Fitting a nanobody to a DUF6950 protein

How does a binder grip a surface where greasy side chains, exposed backbone and acidic groups lie close together? That is the problem at this site on a DUF6950 domain-containing protein from Alphaproteobacteria. Burying hydrocarbon is favorable, but polar groups that give up water need new partners.

The target sequence: MSDIGELLQDHIDAVSSKDAQWGVDDCSPWADEWQAMFTGERVIPEPDWHSWEEAEAKISAAGSLCALWEEALIGELLWETGAPEFGDVGIINTRIAGQVSGIFLDHGRFVWRVRRGVSMLMPREIVKVWTFQK

The starting nanobody: DVQLVESGGGLVQAGGSLGLSCAASGTIYRIMVVGWYRQAPGKQREMVATSNILGDIRYADSAKGRFTISRDNAKNTVYLQMNSLKPEDTAVYYCNYNILNKGNRLPKYWGQGTQVTVSS

The predicted pose of the binder on its target:
Amino acid sequence: MSDIGELLQDHIDAVSSKDAQWGVDDCSPWADEWQAMFTGERVIPEPDWHSWEEAEAKISAAGSLCALWEEALIGELLWETGAPEFGDVGIINTRIAGQVSGIFLDHGRFVWRVRRGVSMLMPREIVKVWTFQK
Amino acid sequence: DVQLVESGGGLVQAGGSLGLSCAASGTIYRIMVVGWYRQAPGKQREMVATSNILGDIRYADSAKGRFTISRDNAKNTVYLQMNSLKPEDTAVYYCNYNILNKGNRLPKYWGQGTQVTVSS
């Protein structure tokens, strides 16, 4: 049986050589699919944006990327926690891209879907952490 | 493709018990989450119990202490044991499988539903 580390590596590997498509596997749908592998429910079940402009309109309507997730998530399946654990999902704030959705790694690292593959970093500012793990 | 067959529903008096089962067949790569949902007339479908590949089990508050989800991975079958049944448990019960495919996508599969009726 694969552990969560092997499952996350597979999730990363599946996109490592691919360009991201808006509303399919950009940072939010990618992180959402990851948590859904353990909860059985998408926070964003039908992302309906196909460009940067459409994504920005959805974010602006919600107030922020974090707010977009909070409007849609089901607290019994995915709930806020104070400190990230490996495999948790969340929102960080980046200097260049603003808020992005992604997946927390061990030792405070964070991985998120970028145009090609993923980017890994130590976030300077964590906006929200959600977990599906007891 | 994947086919799900629920069984075990029926009519039972309040306080009684029923066991549901749901067998999956077809092309099954990796089962990530299995569960039971129910829908009473005029209401939205609600989660009853789920079990995932990590061994985490979740129950709706209305099911805790009365219902038990289990599974037999060799048979690709999930079960719901329902004890101390109440009239408000009357609903159509659906099994749900979330199965990772070889394209690393996670389609959902739903059973046809099985009626559970609890008389007072």

Every structure and binding outcome here is computed by a model, not measured. Numbering runs sequentially along each chain, without an antibody scheme.

At the start, the binder's CDR1 and CDR2 loops gather around target Phe38, while CDR3 reaches target Glu33, Met37 and Glu41. Each mutant is built on the baseline, the best design so far, and compared with it. All swaps are in the binder.

What does V33T/N98L do? Prediction: it binds more weakly. Binder Thr33 gains a hydrogen bond to the target's Met37 backbone but loses valine's packing on Phe38 and Thr39. Leu98 touches target Gly40, as asparagine does. The new bond may not repay the lost packing.

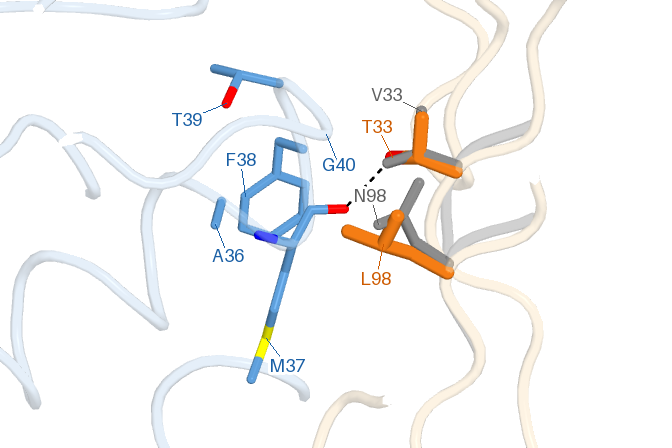
V33T/N98L near target Met37 to Gly40, with old side chains gray, new ones orange and target residues blue. Throughout, dashed lines are the polar contacts of just the one model drawn; some don't hold up in repeat predictions, and the text doesn't count them.

How about L54F/L106R? Prediction: the effect is negative. Phe54 keeps leucine's target partners, Ile4 and Phe38. Arg106 gains a salt bridge to target Glu33 and a hydrogen bond to His11, but gives up a backbone bond to Glu33 and contact with Ala36. Some packing on target Leu7 and Phe38 disappears elsewhere, perhaps outweighing the gains.

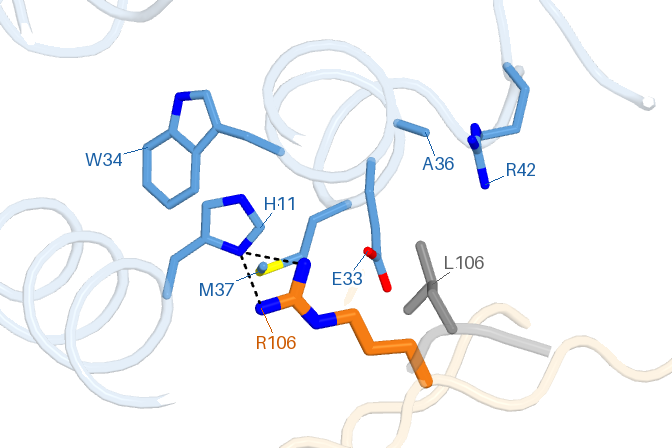
L106R beside target His11, Glu33, Ala36 and Met37.

And L54F/R105I? Prediction: binding is less likely. Phe54 again keeps its partners, while uncharged Ile105 loses the salt bridge to target Glu33 and finds no lasting replacement. Either swap could be responsible.

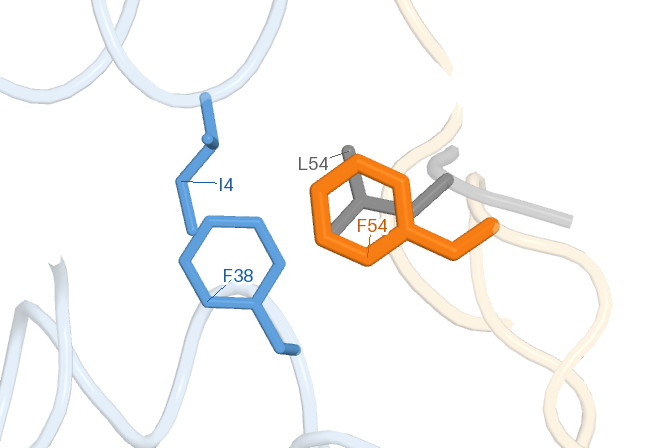
L54F beside target Ile4 and Phe38.

What follows from R30Q/N98T? Prediction: it binds more tightly, and becomes the baseline. Arg30's salt bridge to target Asp10 and packing on Leu7 give way to glancing contacts, and Thr98 only grazes target Ala36 and Gly40. Binder Arg105 loses its salt bridge too. These contacts do not explain the gain.

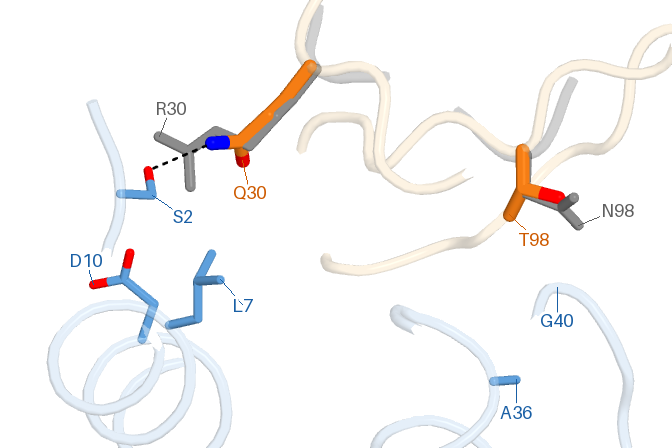
R30Q/N98T with target Leu7, Asp10, Ala36 and Gly40.

What happens with V33G/L100A? Prediction: binding is far less likely. Val33 rests against target Phe38, Thr39 and Gly40, and Leu100 against target Met37. With both trimmed, the model cannot place the binder reliably, plausibly because too much packing surface is gone.

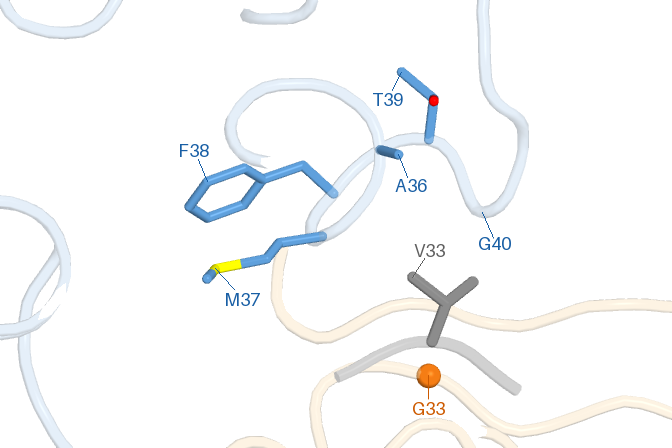
V33G beside target Ala36 to Gly40.

How does V33W/R58N fare? Prediction: the effect is strongly negative. Again no dependable arrangement emerges. Tryptophan may be too bulky for valine's place, and asparagine is much shorter than Arg58, which bonds to the target backbone at Glu76, Leu77 and Phe132.

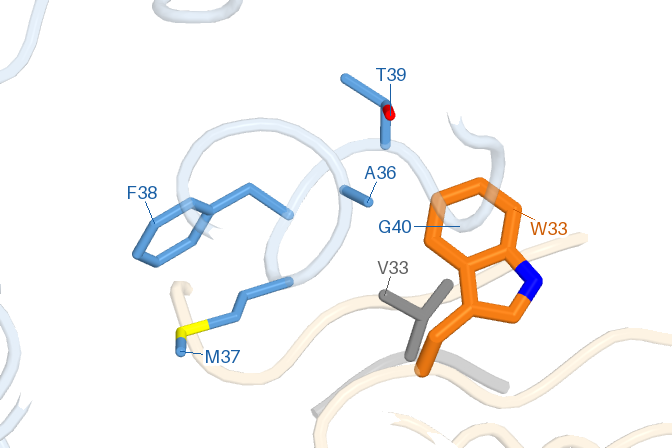
V33W beside target Ala36 to Gly40.

What would you expect from I53M/L100F? Prediction: it binds far more weakly. Met53 leaves isoleucine's partner, target Phe38, for Met1 and Leu7, while Phe100 stays on target Met37. Binder Arg58 loses bonds to the target's Leu77 and Phe132 backbone, and new framework contacts suggest that the binder shifts.

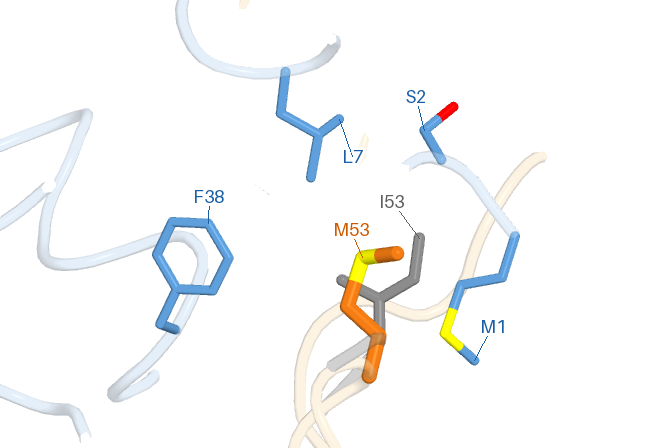
I53M among target Met1, Leu7 and Phe38.

Where does N52S/L100R lead? Prediction: toward weaker binding. Ser52 still touches target Phe38 but lacks asparagine's hydrogen bond to its backbone, perhaps for want of reach. Arg100 trades packing on target Met37 for a salt bridge to Asp10.

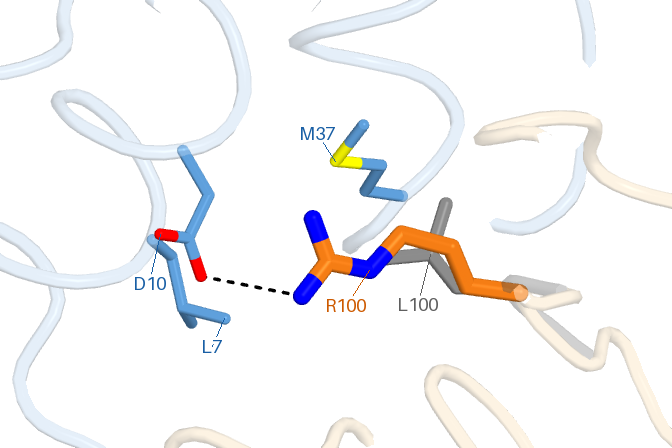
L100R near target Leu7, Asp10 and Met37.

What if the pair is N52Y/L100R? Prediction: binding is far less likely. The model settles on no trustworthy complex. Only position 52 differs from the previous mutant, so tyrosine accounts for the steeper fall, possibly by crowding the target backbone at Phe38.

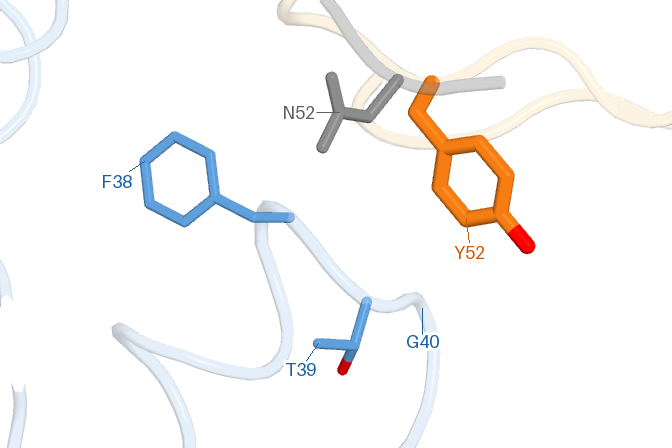
N52Y beside target Phe38, Thr39 and Gly40.

What comes of V33T/I53E? Prediction: the effect is negative. Thr33 hydrogen-bonds to the target backbone at Met37 and Phe38, and Glu53 to target Ser2, yet both positions stop packing on target Phe38. Polar bonds seem a poor exchange for covering that ring.

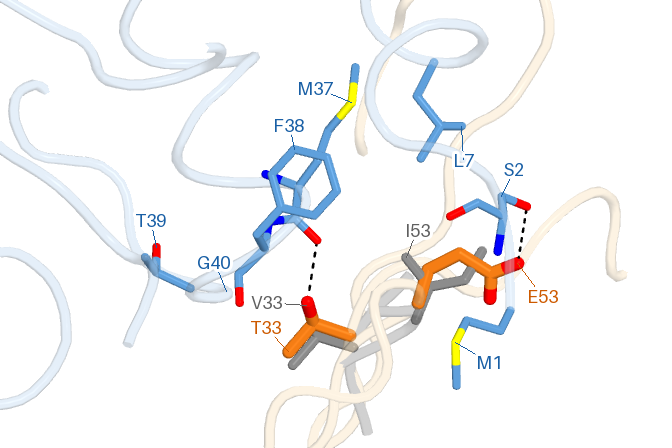
V33T/I53E with target Ser2, Met37 and Phe38.

How about Q30K/P107V? Prediction: the effect is positive, and both swaps join the baseline. Lys30 brushes target Asp10 as well as Ser2 and Leu7; position 107 has no lasting contact before or after. Binder Arg105 regains its salt bridge to target Glu33, while binder Lys108 loses its own to target Glu41. Added charge or a resettled CDR3 might be helping.

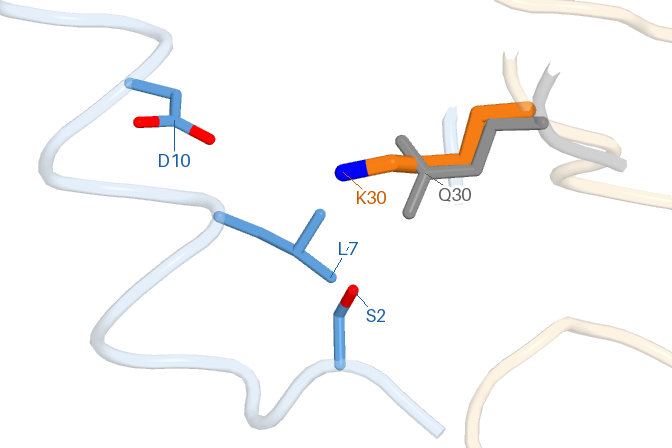
Q30K near target Ser2, Leu7 and Asp10.

What does R58N/L100A do? Prediction: binding is about unchanged, and the baseline stays. Asn58 replaces arginine's contacts with packing on target Leu77 and a hydrogen bond to Lys134. Ala100 lets go of target Met37, while binder Lys30 gains a salt bridge to target Asp10. This tolerance suggests that the position 33 swaps drive the large losses in V33G/L100A and V33W/R58N.

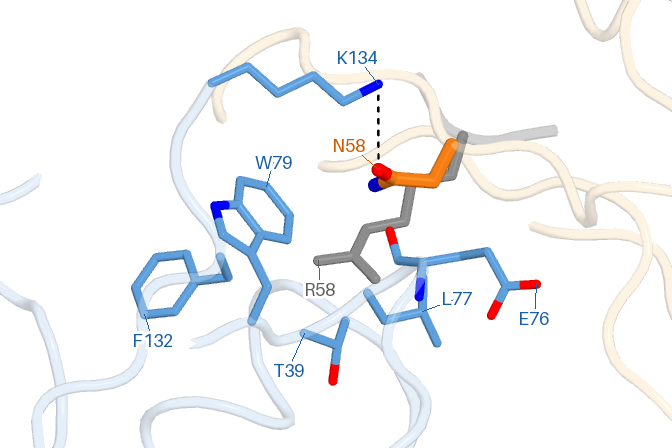
R58N among target Leu77, Trp79, Phe132 and Lys134.

And L54A/R105H? Prediction: it binds more weakly. Ala54 no longer reaches target Ile4 and Phe38. His105, shorter than arginine and mostly neutral, only skims target Glu33. Both losses may contribute.

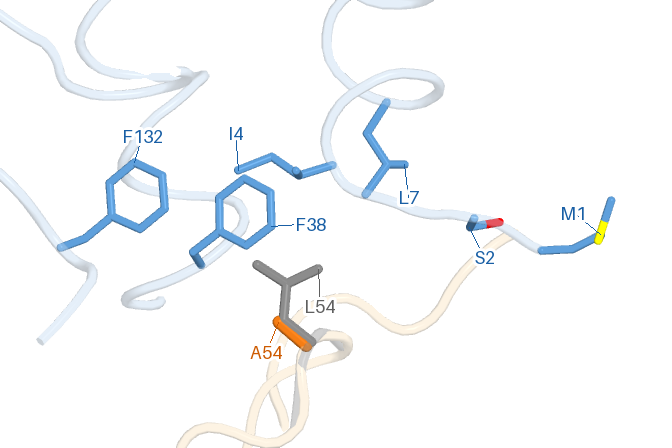
L54A near target Ile4 and Phe38.

How does L100E/K108E behave? Prediction: the effect is strongly negative. Glu100 scarcely meets target Met37, and Glu108 loses lysine's hydrogen bond to the target's Gly40 backbone. Repulsion between the new carboxylates and this acidic surface is a plausible cause.

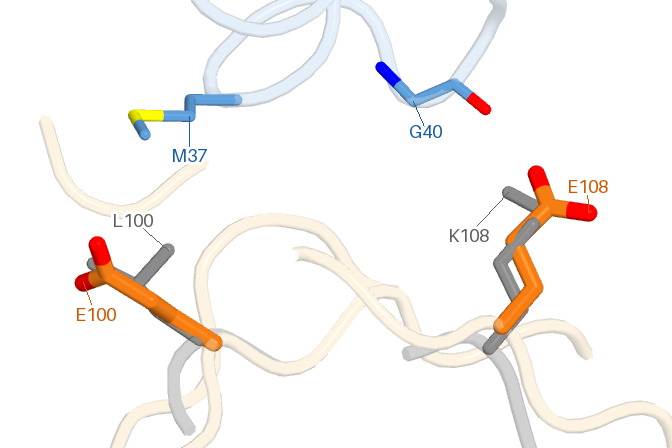
L100E/K108E beside target Met37 and Gly40.

What happens with T98N/L100K? Prediction: binding is more likely, and this becomes the baseline. Asn98 grazes target Gly40, as threonine does. Lys100 keeps leucine's packing on target Met37, which binder Val33 now joins. Lysine may offer useful hydrocarbon plus a charge suited to the site, though neither swap is tested alone.

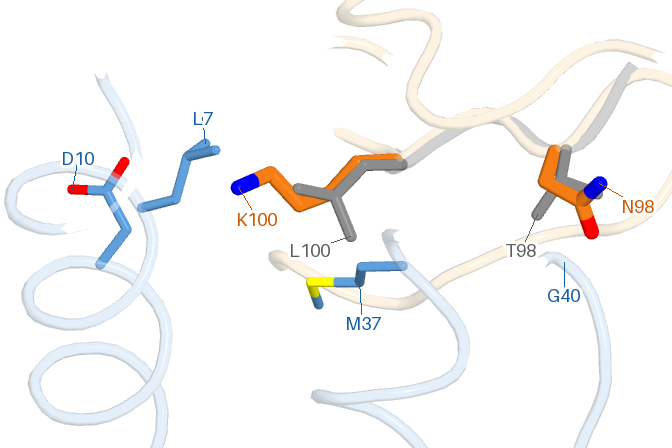
T98N/L100K with target Asp10, Met37 and Gly40.

What would you expect from R58K/R105N? Prediction: it binds far more weakly. Lys58 keeps the bond to the target backbone at Phe132, but not those at Glu76 and Leu77. Asn105 loses the salt bridge to target Glu33. Since R58N/L100A is tolerated, suspicion leans toward position 105, without proof.

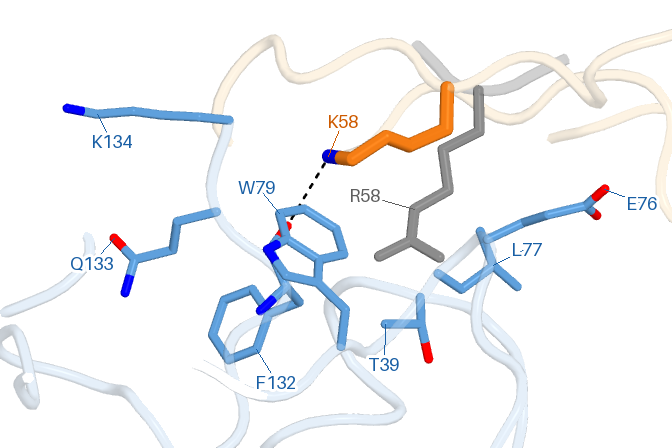
R58K among target Glu76, Leu77, Trp79 and Phe132.

The best design overall is R30K/L100K/P107V, with position 98 back at asparagine. It is predicted to bind far more tightly than the start, with a confidently modelled interface.

Its sequence: DVQLVESGGGLVQAGGSLGLSCAASGTIYKIMVVGWYRQAPGKQREMVATSNILGDIRYADSAKGRFTISRDNAKNTVYLQMNSLKPEDTAVYYCNYNIKNKGNRLVKYWGQGTQVTVSS

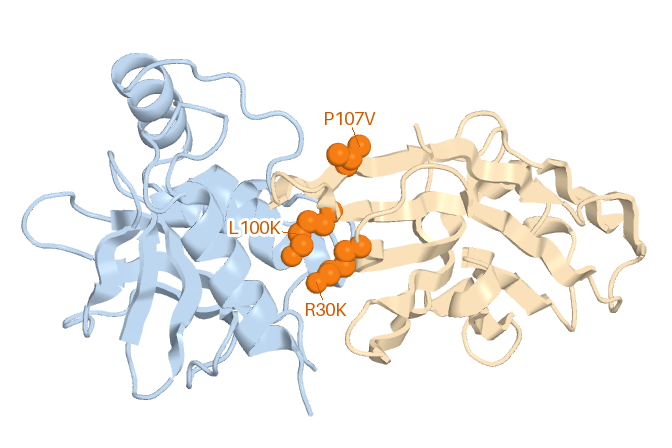
The final complex, with the target pale blue, the binder pale orange and side chains that differ from the start as orange spheres.

What, then, does this target want? The predictions favor moderately sized hydrophobic side chains around target Phe38, supplied by binder Met32, Val33, Ile53 and Leu54, with Leu106 against target Met37. They favor hydrogen-bond donors to the target backbone at binder Asn52 and Lys108; Arg58 serves likewise but appears more replaceable. For the target's acids, the favored design sets binder Arg105 at target Glu33 and binder Tyr37 at target Glu41. It also carries lysines at 30 and 100 and valine at 107.

The predictions disfavor shrinking, enlarging or adding polarity to the binder's hydrophobic cluster, placing a bulky ring at 52, introducing glutamates and replacing Arg105. Because swaps come in pairs, most of these preferences are inferences. The recurring pattern is that new polar bonds do not make up for lost packing on target Phe38.